Biochemist: Which surface does this minibinder cover on its target, a salivary secreted peptide from Ditrysia?

The target: MRAFTVLLIACLLSACSAQSHDLSLGQLTYRDIVLYKINEYKYGFPFIVRTSEIEYPEPGQQNFAYISAIYVKDHYTDGNGGYPIVKSGGVGQKFVKLKLKSQRGHGFNFTVTIYGKY

The starting binder: DPEKELEERMDQVDDIFNQFPDETLERFHQLLNQGKADEALEILKKLREDNKDNEIIARGFQMMIEKLKEAPEEEVPGFWEKVVMYFLAILMQ

Predicted starting complex, target first:
């Protein structure tokens, strides 16, 4: 009974973990704050690859905090989500440029959260 | 290399479509799927006007306007593939 129940729960957890393309860089440290958070969505069109670029700090702004962690949550759970790519900067820097790229014929839906402290 | 050439042209098509407002393209695609050719034509005319300084893009939208006007009602929901193919054809010349 218990071994079968554990197997059933493991199967359900495997199904619930599904296929998402999250990105986790760096590590949260004590008293880190959210430096930047944005939702980035692109509608999927047949035959087209969708892209977005995210810059933190935004052009014309300054950031004096070092980035401790970057988390990109892929809200797709079926394997059709896009891929986050670090183009420059990132953890240990005061800036980051990310590219979000869809699979051909699909869109994407990401949440990008950047952590750090002053 | 023909495969590399096609891949590069499809990347150019992607770049073209990624410069337009997302909501405008979404609405256009949805109107086509619903068979609403007249409303879809109005979006194409706006896109052509907004991009009149780019000959490739403006010509592509003009071709789409002409072809959608001629399209039988049953062909409107599938028109998006033709939109993509028209831009690809222009870039392959």
């Amino acid at each position: 009974m218990r071994a079968f129940t554990v197997l059933l729960i493991a199967c359900l957890l495997s199904a619930c973990s599904a296929q998402s393309h999250d990105l986790s860089l760096g590590q949260l440290t004590y008293r880190d704050i959210v430096l930047y958070k944005i939702n980035e969505y692109k509608y999927g069109f047949p035959f087209i690859v969708r892209t977005s670029e995210i810059e933190y700090p935004e052009p014309g702004q300054q950031n004096f905090a070092y980035i401790s962690a970057i988390y990109v949550k892929d809200h797709y759970t079926d394997g059709n989500g896009g891929y986050p790519i670090v183009k420059s900067g990132g953890v240990g820097q005061k800036f980051v440029k990310l590219k979000l790229k869809s699979q051909r014929g699909h869109g994407f839906n990401f949440t990008v959260t950047i952590y750090g402290k002053y | 290399d023909p495969e590399k050439e096609l891949e590069e042209r499809m990347d150019q098509v992607d770049d073209i479509f990624n410069q337009f407002p997302d909501e405008t393209l979404e609405r256009f695609h949805q109107l086509l799927n619903q068979g609403k050719a007249d409303e879809a034509l109005e979006i194409l005319k706006k896109l052509r006007e907004d991009n009149k300084d780019n000959e490739i893009i403006a010509r592509g939208f003009q071709m789409m306007i002409e072809k959608l006007k001629e399209a039988p009602e049953e062909e409107v929901p599938g028109f998006w593939e033709k939109v993509v193919m028209y831009f690809l054809a222009i870039l392959m010349q």

Structural biologist: Mainly a hydrophobic target loop from Tyr43 to Arg50, plus Thr51 and Arg104. Every structure, and every gain, loss or tie, is a computational estimate rather than a measurement.

Biochemist: Binder Glu26 rests against target Tyr43. Do you expect E26W to push affinity up or down?

Structural biologist: Up, by prediction, making this mutant the running best. Trp26 reaches both Tyr43 and Phe45 of the target, plausibly burying more aromatic surface, though binder His29 loses its hydrogen bond to Tyr43.

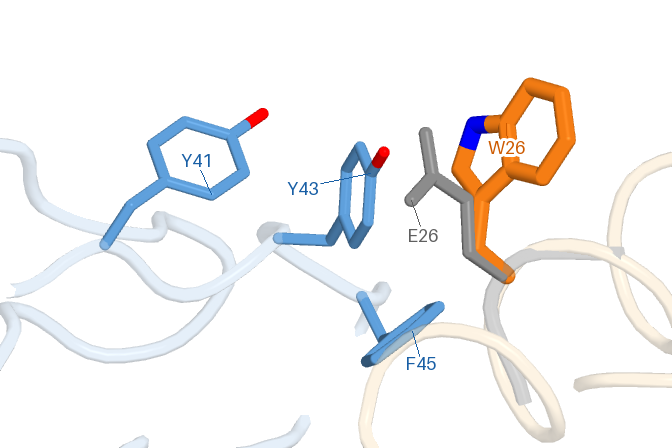
E26W, with the old side chain gray, the new one orange, and target Tyr41, Tyr43 and Phe45 blue. Here and below, any dashes link polar atoms that lie close in one sampled model; only those that persist from model to model count as bonds in the text.

Biochemist: Binder Asp14 and Asp22 form salt bridges with target Arg104 and Arg50, respectively. Would D14Q with D22L hurt binding?

Structural biologist: Yes, it's predicted to hurt. Gln14 still hydrogen-bonds to Arg104, but Leu22 only lies against Arg50 and its hydrophobic neighbours, and binder Asn18 loses two hydrogen bonds. The disrupted polar network may be responsible.

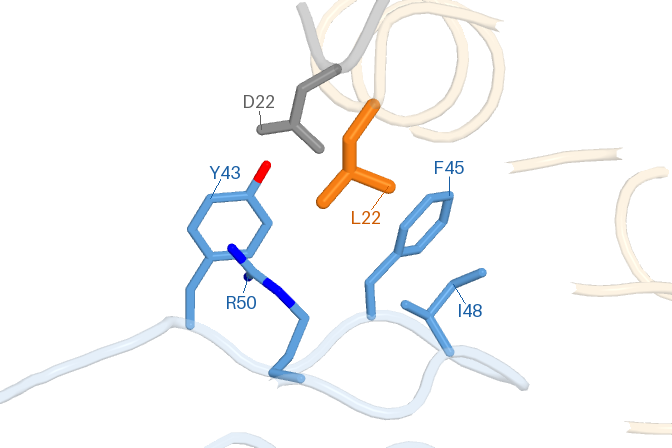
D22L near target Tyr43, Phe45, Ile48 and Arg50, with the old binder laid onto the new pose.

Biochemist: Binder Trp26 touches target Tyr43 and Phe45; binder Trp80 covers Phe45 and Pro46, hydrogen-bonding to the proline's backbone. With W26F and W80Y, is binding tightened or loosened?

Structural biologist: Loosened, by the look of the prediction. Phe26 keeps only Tyr43, and Tyr80 only Pro46. Less coverage of Phe45 may be the cost.

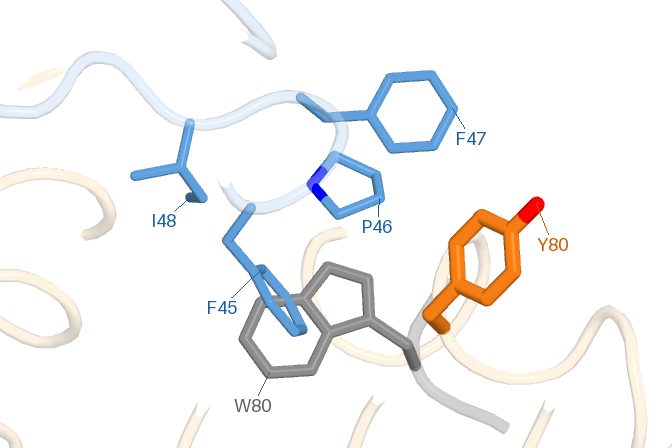
W80Y beside target Phe45, Pro46, Phe47 and Ile48.

Biochemist: Binder Met10 grazes target Phe47 and Arg104, and binder Glu81 leans on Phe47. Up, down or flat after M10Q and E81D?

Structural biologist: Down, as modelled. Gln10 brushes only Arg104, Asp81 retains Phe47, and binder His29 leaves target Pro46. These small changes offer no clear explanation.

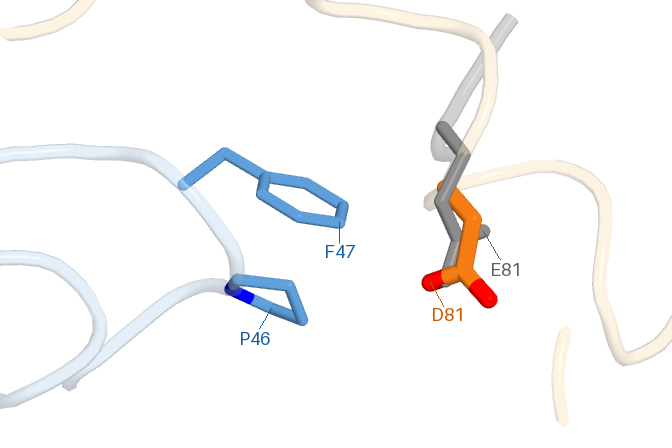
E81D beside target Pro46 and Phe47.

Biochemist: Binder Asn18 hydrogen-bonds to target Arg50 and the Val49 and Thr51 backbone, while binder Trp26 spans Tyr43 and Phase45's ring. Do N18D and W26Q weaken the interaction?

Structural biologist: Yes, the predicted interaction weakens. Gln26 keeps only Tyr43. Asp18 gains a salt bridge to Arg50 but loses the Val49 bond, probably because aspartate lacks asparagine's hydrogen-bond donor.

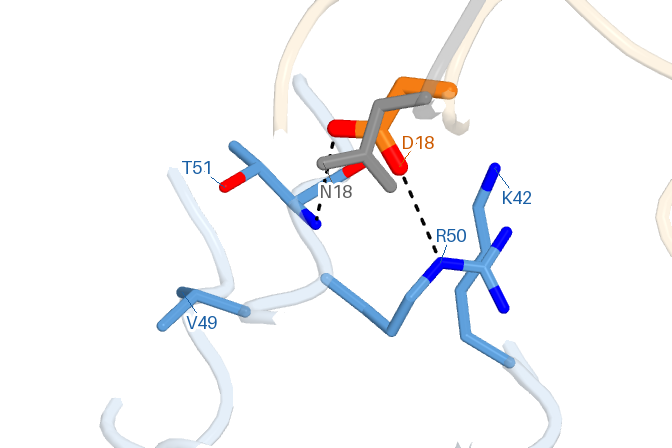
N18D among target Lys42, Val49, Arg50 and Thr51.

Biochemist: Besides pairing with target Arg50, binder Asp22 bonds to the backbone of target Tyr43; binder Glu81 meets target Phe47. Do D22V and E81V reduce affinity?

Structural biologist: Yes, computed affinity falls sharply. Val81 keeps Phe47, while Val22 touches target Tyr43 and Phe45 without either polar bond, the likelier cause.

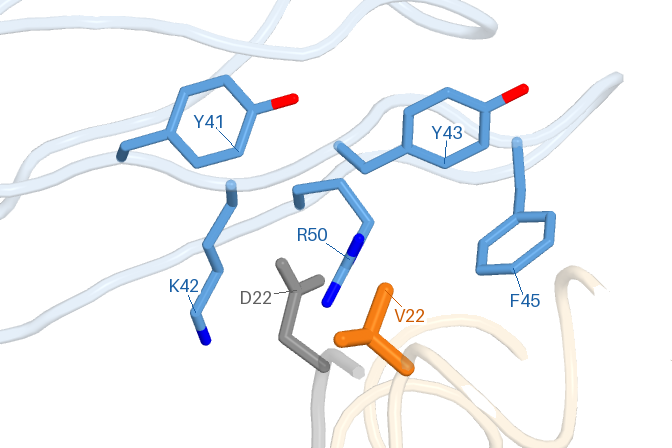
D22V among target Lys42, Tyr43, Phe45 and Arg50.

Biochemist: The binder's Trp26 and Trp80 together cover target Tyr43, Phe45 and Pro46. What's your opinion of W26L with W80H: up or down?

Structural biologist: Down, by prediction. Leu26 keeps only Tyr43, and His80 touches Phe45 and Pro46 without the backbone bond. Binder His29 slips off both, so looser packing around the loop may contribute.

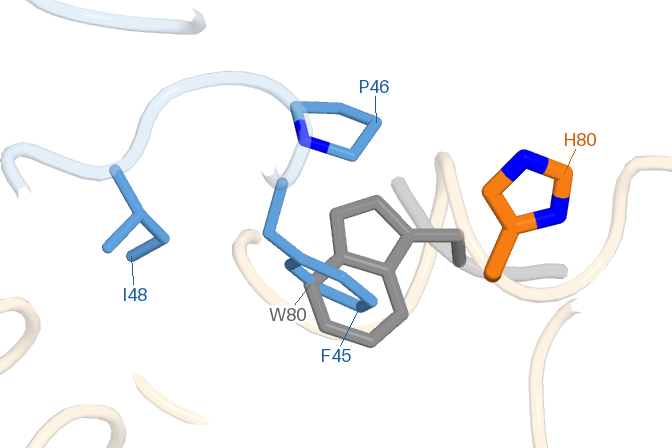
W80H beside target Phe45, Pro46 and Ile48.

Biochemist: Binder Phe17 contacts target Ile48, and binder His29 contacts target Phe45 and Pro46. Would F17P with H29N hurt?

Structural biologist: Yes, it's predicted to hurt badly. The binder docks differently, with Pro17 on target Tyr43 and Asn29 on target Gly105. Proline may distort the first helix, although its effect isn't isolated.

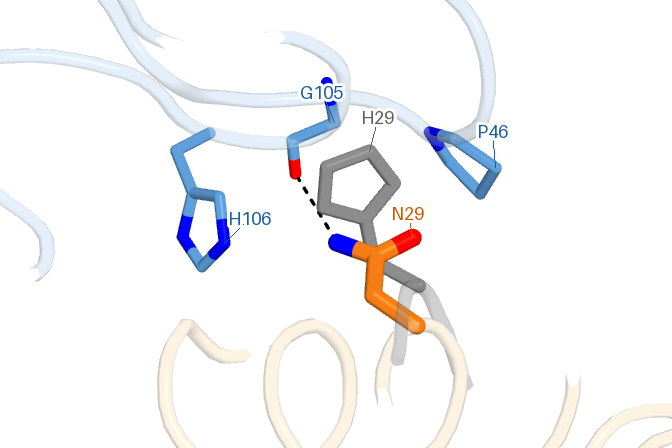
H29N near target Pro46, Gly105 and His106, with the old binder laid onto the new pose.

Biochemist: Binder Glu81, in the fifth helix, lies against target Phe47. Does E81H tighten or loosen binding?

Structural biologist: Seemingly neither, in the model, so the running best still carries just E26W. His81 also meets Phe47, suggesting that this contact needs no negative charge.

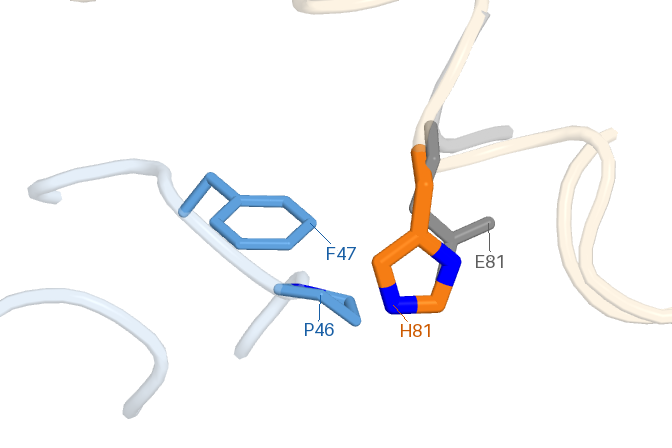
E81H beside target Pro46 and Phe47.

Biochemist: Binder Asp14 holds target Val49 and Arg104; binder Asp22 holds target Lys42, Tyr43 and Arg50. Up, down or flat after D14I and D22V?

Structural biologist: Far down, by prediction. No reliable docking arrangement emerges, so the new contacts are unknown. Neither hydrophobic side chain could replace a salt bridge.

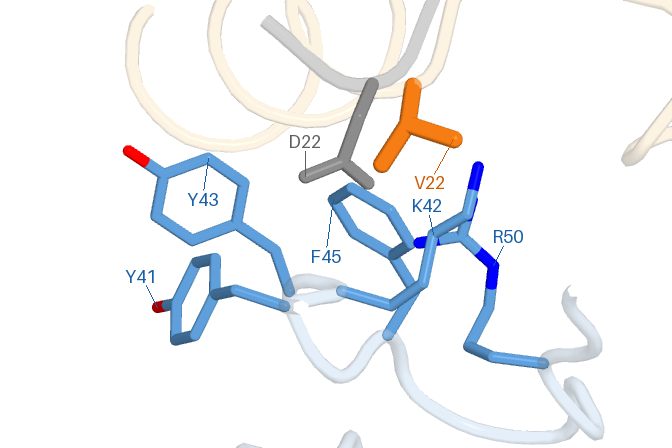
D22V near target Lys42, Tyr43 and Arg50, with the mutant laid onto the earlier pose.

Biochemist: Binder Asp22 and Trp26 both touch target Tyr43 from the second helix. Do D22L and W26F weaken the interaction?

Structural biologist: Yes, the modelled interaction is much weaker, and the binder cannot be placed with confidence. Losing Asp22's polar bonds is again a plausible cause.

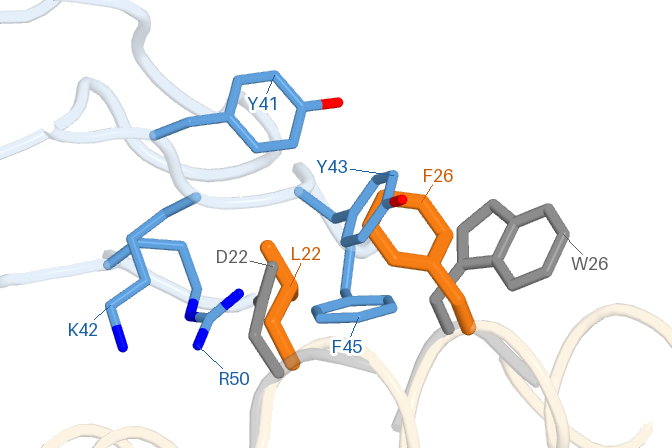
D22L and W26F near target Tyr43, Phe45 and Arg50, with the mutant laid onto the earlier pose.

Biochemist: Binder Leu25 and His29 sit against target Phe45, with His29 also on Pro46. Do L25Y and H29F reduce affinity?

Structural biologist: Yes, predicted affinity drops greatly. The new rings keep the same partners, so the contacts don't explain it; crowding is one possibility.

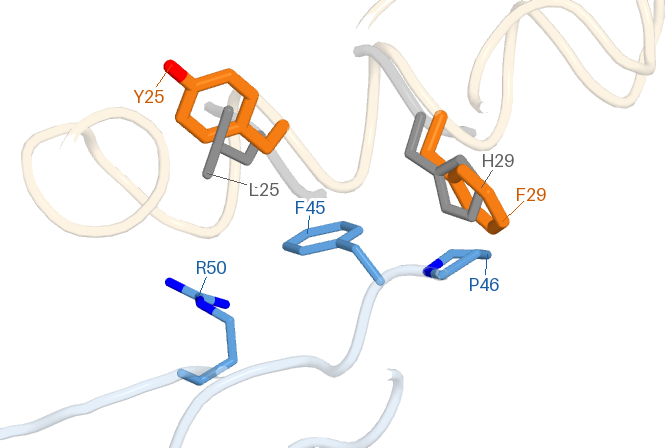
L25Y and H29F beside target Phe45, Pro46 and Arg50.

Biochemist: Binder Arg9 has no steady target contact, while binder Trp80 covers target Phe45 and bonds to Pro46's backbone. Which way would R9K with W80I push affinity?

Structural biologist: Up, as computed, and both join E26W in the running best. Lys9 stays off the interface. Ile80 keeps both partners without the bond, and binder Phe17 and Phe28 now reach Phe45 as Trp26 and His29 leave it. A smaller residue may let the loop settle differently.

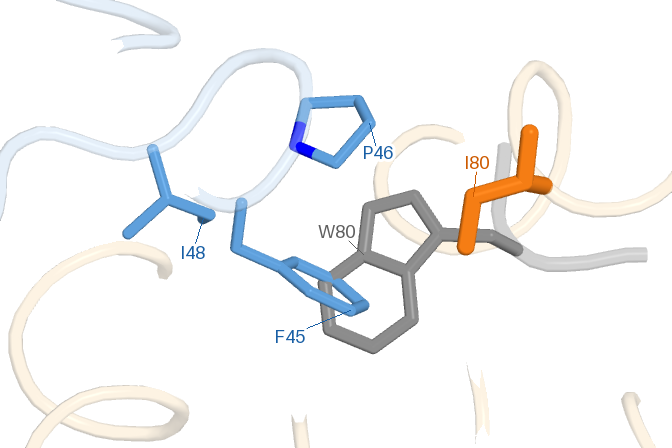
W80I beside target Phe45, Pro46 and Ile48.

Biochemist: Binder Trp26 now touches only target Tyr43, and binder Ile80 touches target Phe45 and Pro46. Would W26Q with I80A hurt?

Structural biologist: No, it's actually predicted to help, and this becomes the running best. Both positions keep their partners. Binder His29 gains packing against Tyr43 and Phe45, and binder Glu81 against Pro46, though binder Gln30 loses a bond to Tyr43. Less bulk may allow a closer fit.

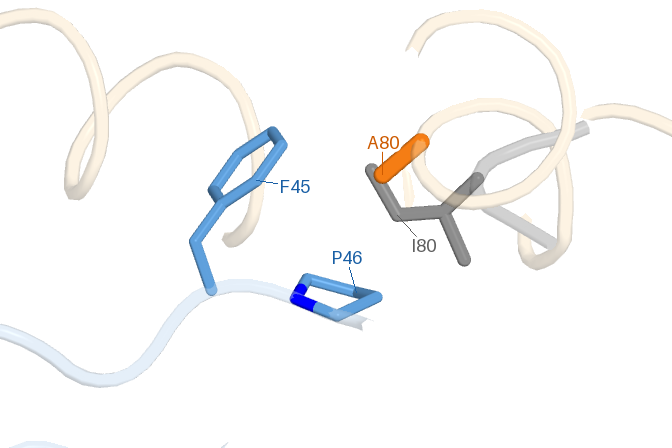
I80A beside target Phe45 and Pro46.

Biochemist: Binder Asn18 bonds to target Val49, Arg50 and Thr51, and binder Gln26 meets target Tyr43. With N18T and Q26W, is binding tightened or loosened?

Structural biologist: Loosened, going by the model. Trp26 keeps Tyr43, but Thr18 makes no lasting contact, probably being too short to replace the amide.

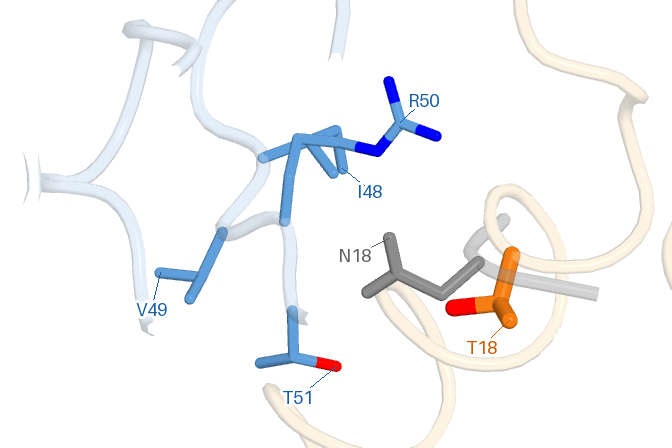
N18T near target Ile48, Val49, Arg50 and Thr51.

Biochemist: Binder Asp22 still bonds to target Arg50 and the Tyr43 backbone. Up, down or flat after D22M alone?

Structural biologist: Steeply down, by prediction. Met22 lies against target Tyr41, Lys42 and Tyr43 but makes neither bond. This single substitution is the clearest sign that packing cannot replace the carboxylate.

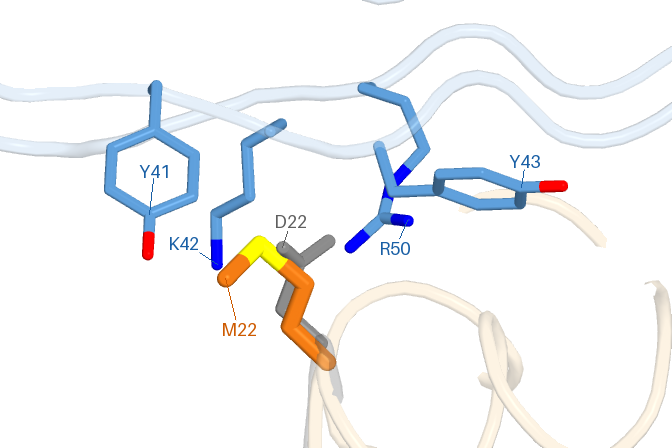
D22M among target Tyr41, Lys42, Tyr43 and Arg50.

Biochemist: Binder Asp14 bonds to target Arg104 and the Val49 backbone; binder Ala58 has no steady target partner. Do D14S and A58V weaken the interaction?

Structural biologist: No, the predicted interaction is essentially unaffected, and neither is kept. Val58 stays off the interface. Ser14 preserves the backbone bond, while binder Asp11 pairs with Arg104, perhaps compensating.

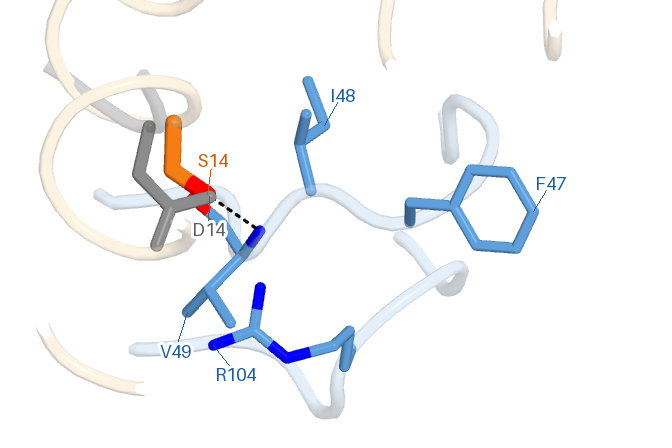
D14S near target Phe47, Ile48, Val49 and Arg104.

Biochemist: With binder Asp14 and Asp22 paired to target Arg104 and Arg50, do D14L and D22A reduce affinity?

Structural biologist: Yes, computed affinity falls greatly. The binder shifts, putting Leu14 against target Tyr43, Phe45 and Arg50, and Ala22 against target Tyr41. The aspartates probably help hold it in register.

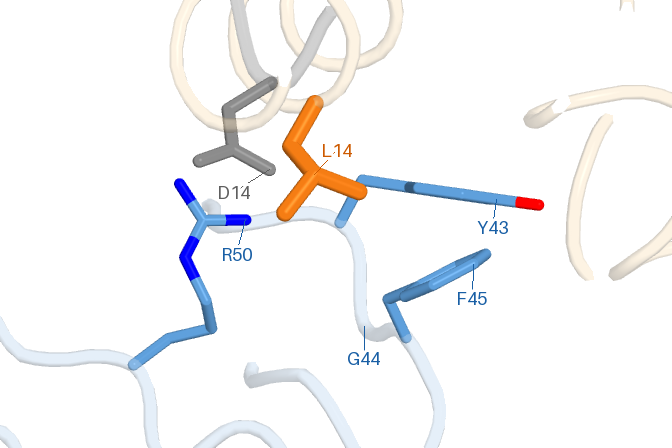
D14L near target Tyr43, Gly44, Phe45 and Arg50, with the old binder laid onto the new pose.

Biochemist: Which design is best overall?

Structural biologist: The one carrying R9K, E26Q and W80A relative to the start, with far better predicted binding: DPEKELEEKMDQVDDIFNQFPDETLQRFHQLLNQGKADEALEILKKLREDNKDNEIIARGFQMMIEKLKEAPEEEVPGFAEKVVMYFLAILMQ

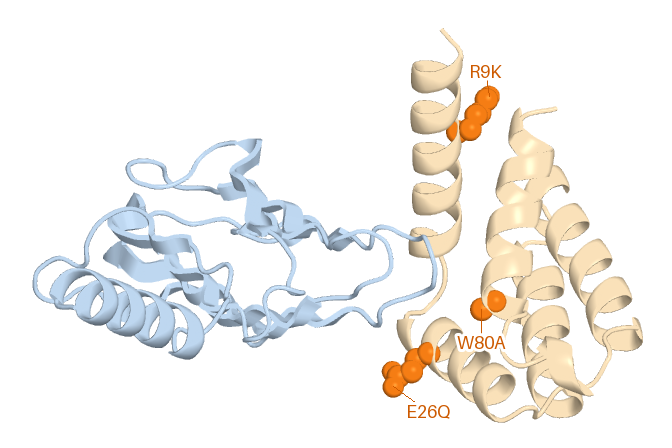
The final complex, with the target pale blue, the binder pale orange, and side chains that differ from the start as orange spheres.

Biochemist: What does this target want from a binder?

Structural biologist: The predictions favor polar anchors beside a snug hydrophobic cradle. Binder Asp22 and Asn18 engage target Arg50 and the nearby backbone. Binder position 14 bonds to target Val49, apparently with either aspartate or serine. Binder Phe17, Leu25, Phe28, His29, Val84 and Met85 surround the target stretch from Phe45 to Ile48.

A small nonpolar residue at binder position 80 is favored, alongside glutamine at 26, though those changes were never isolated. Position 81 accepts glutamate or histidine. Above all, avoid hydrophobic replacements for Asp22. Paired substitutions also argue against replacing Asn18, putting proline at 17, or placing bulkier rings at both 25 and 29.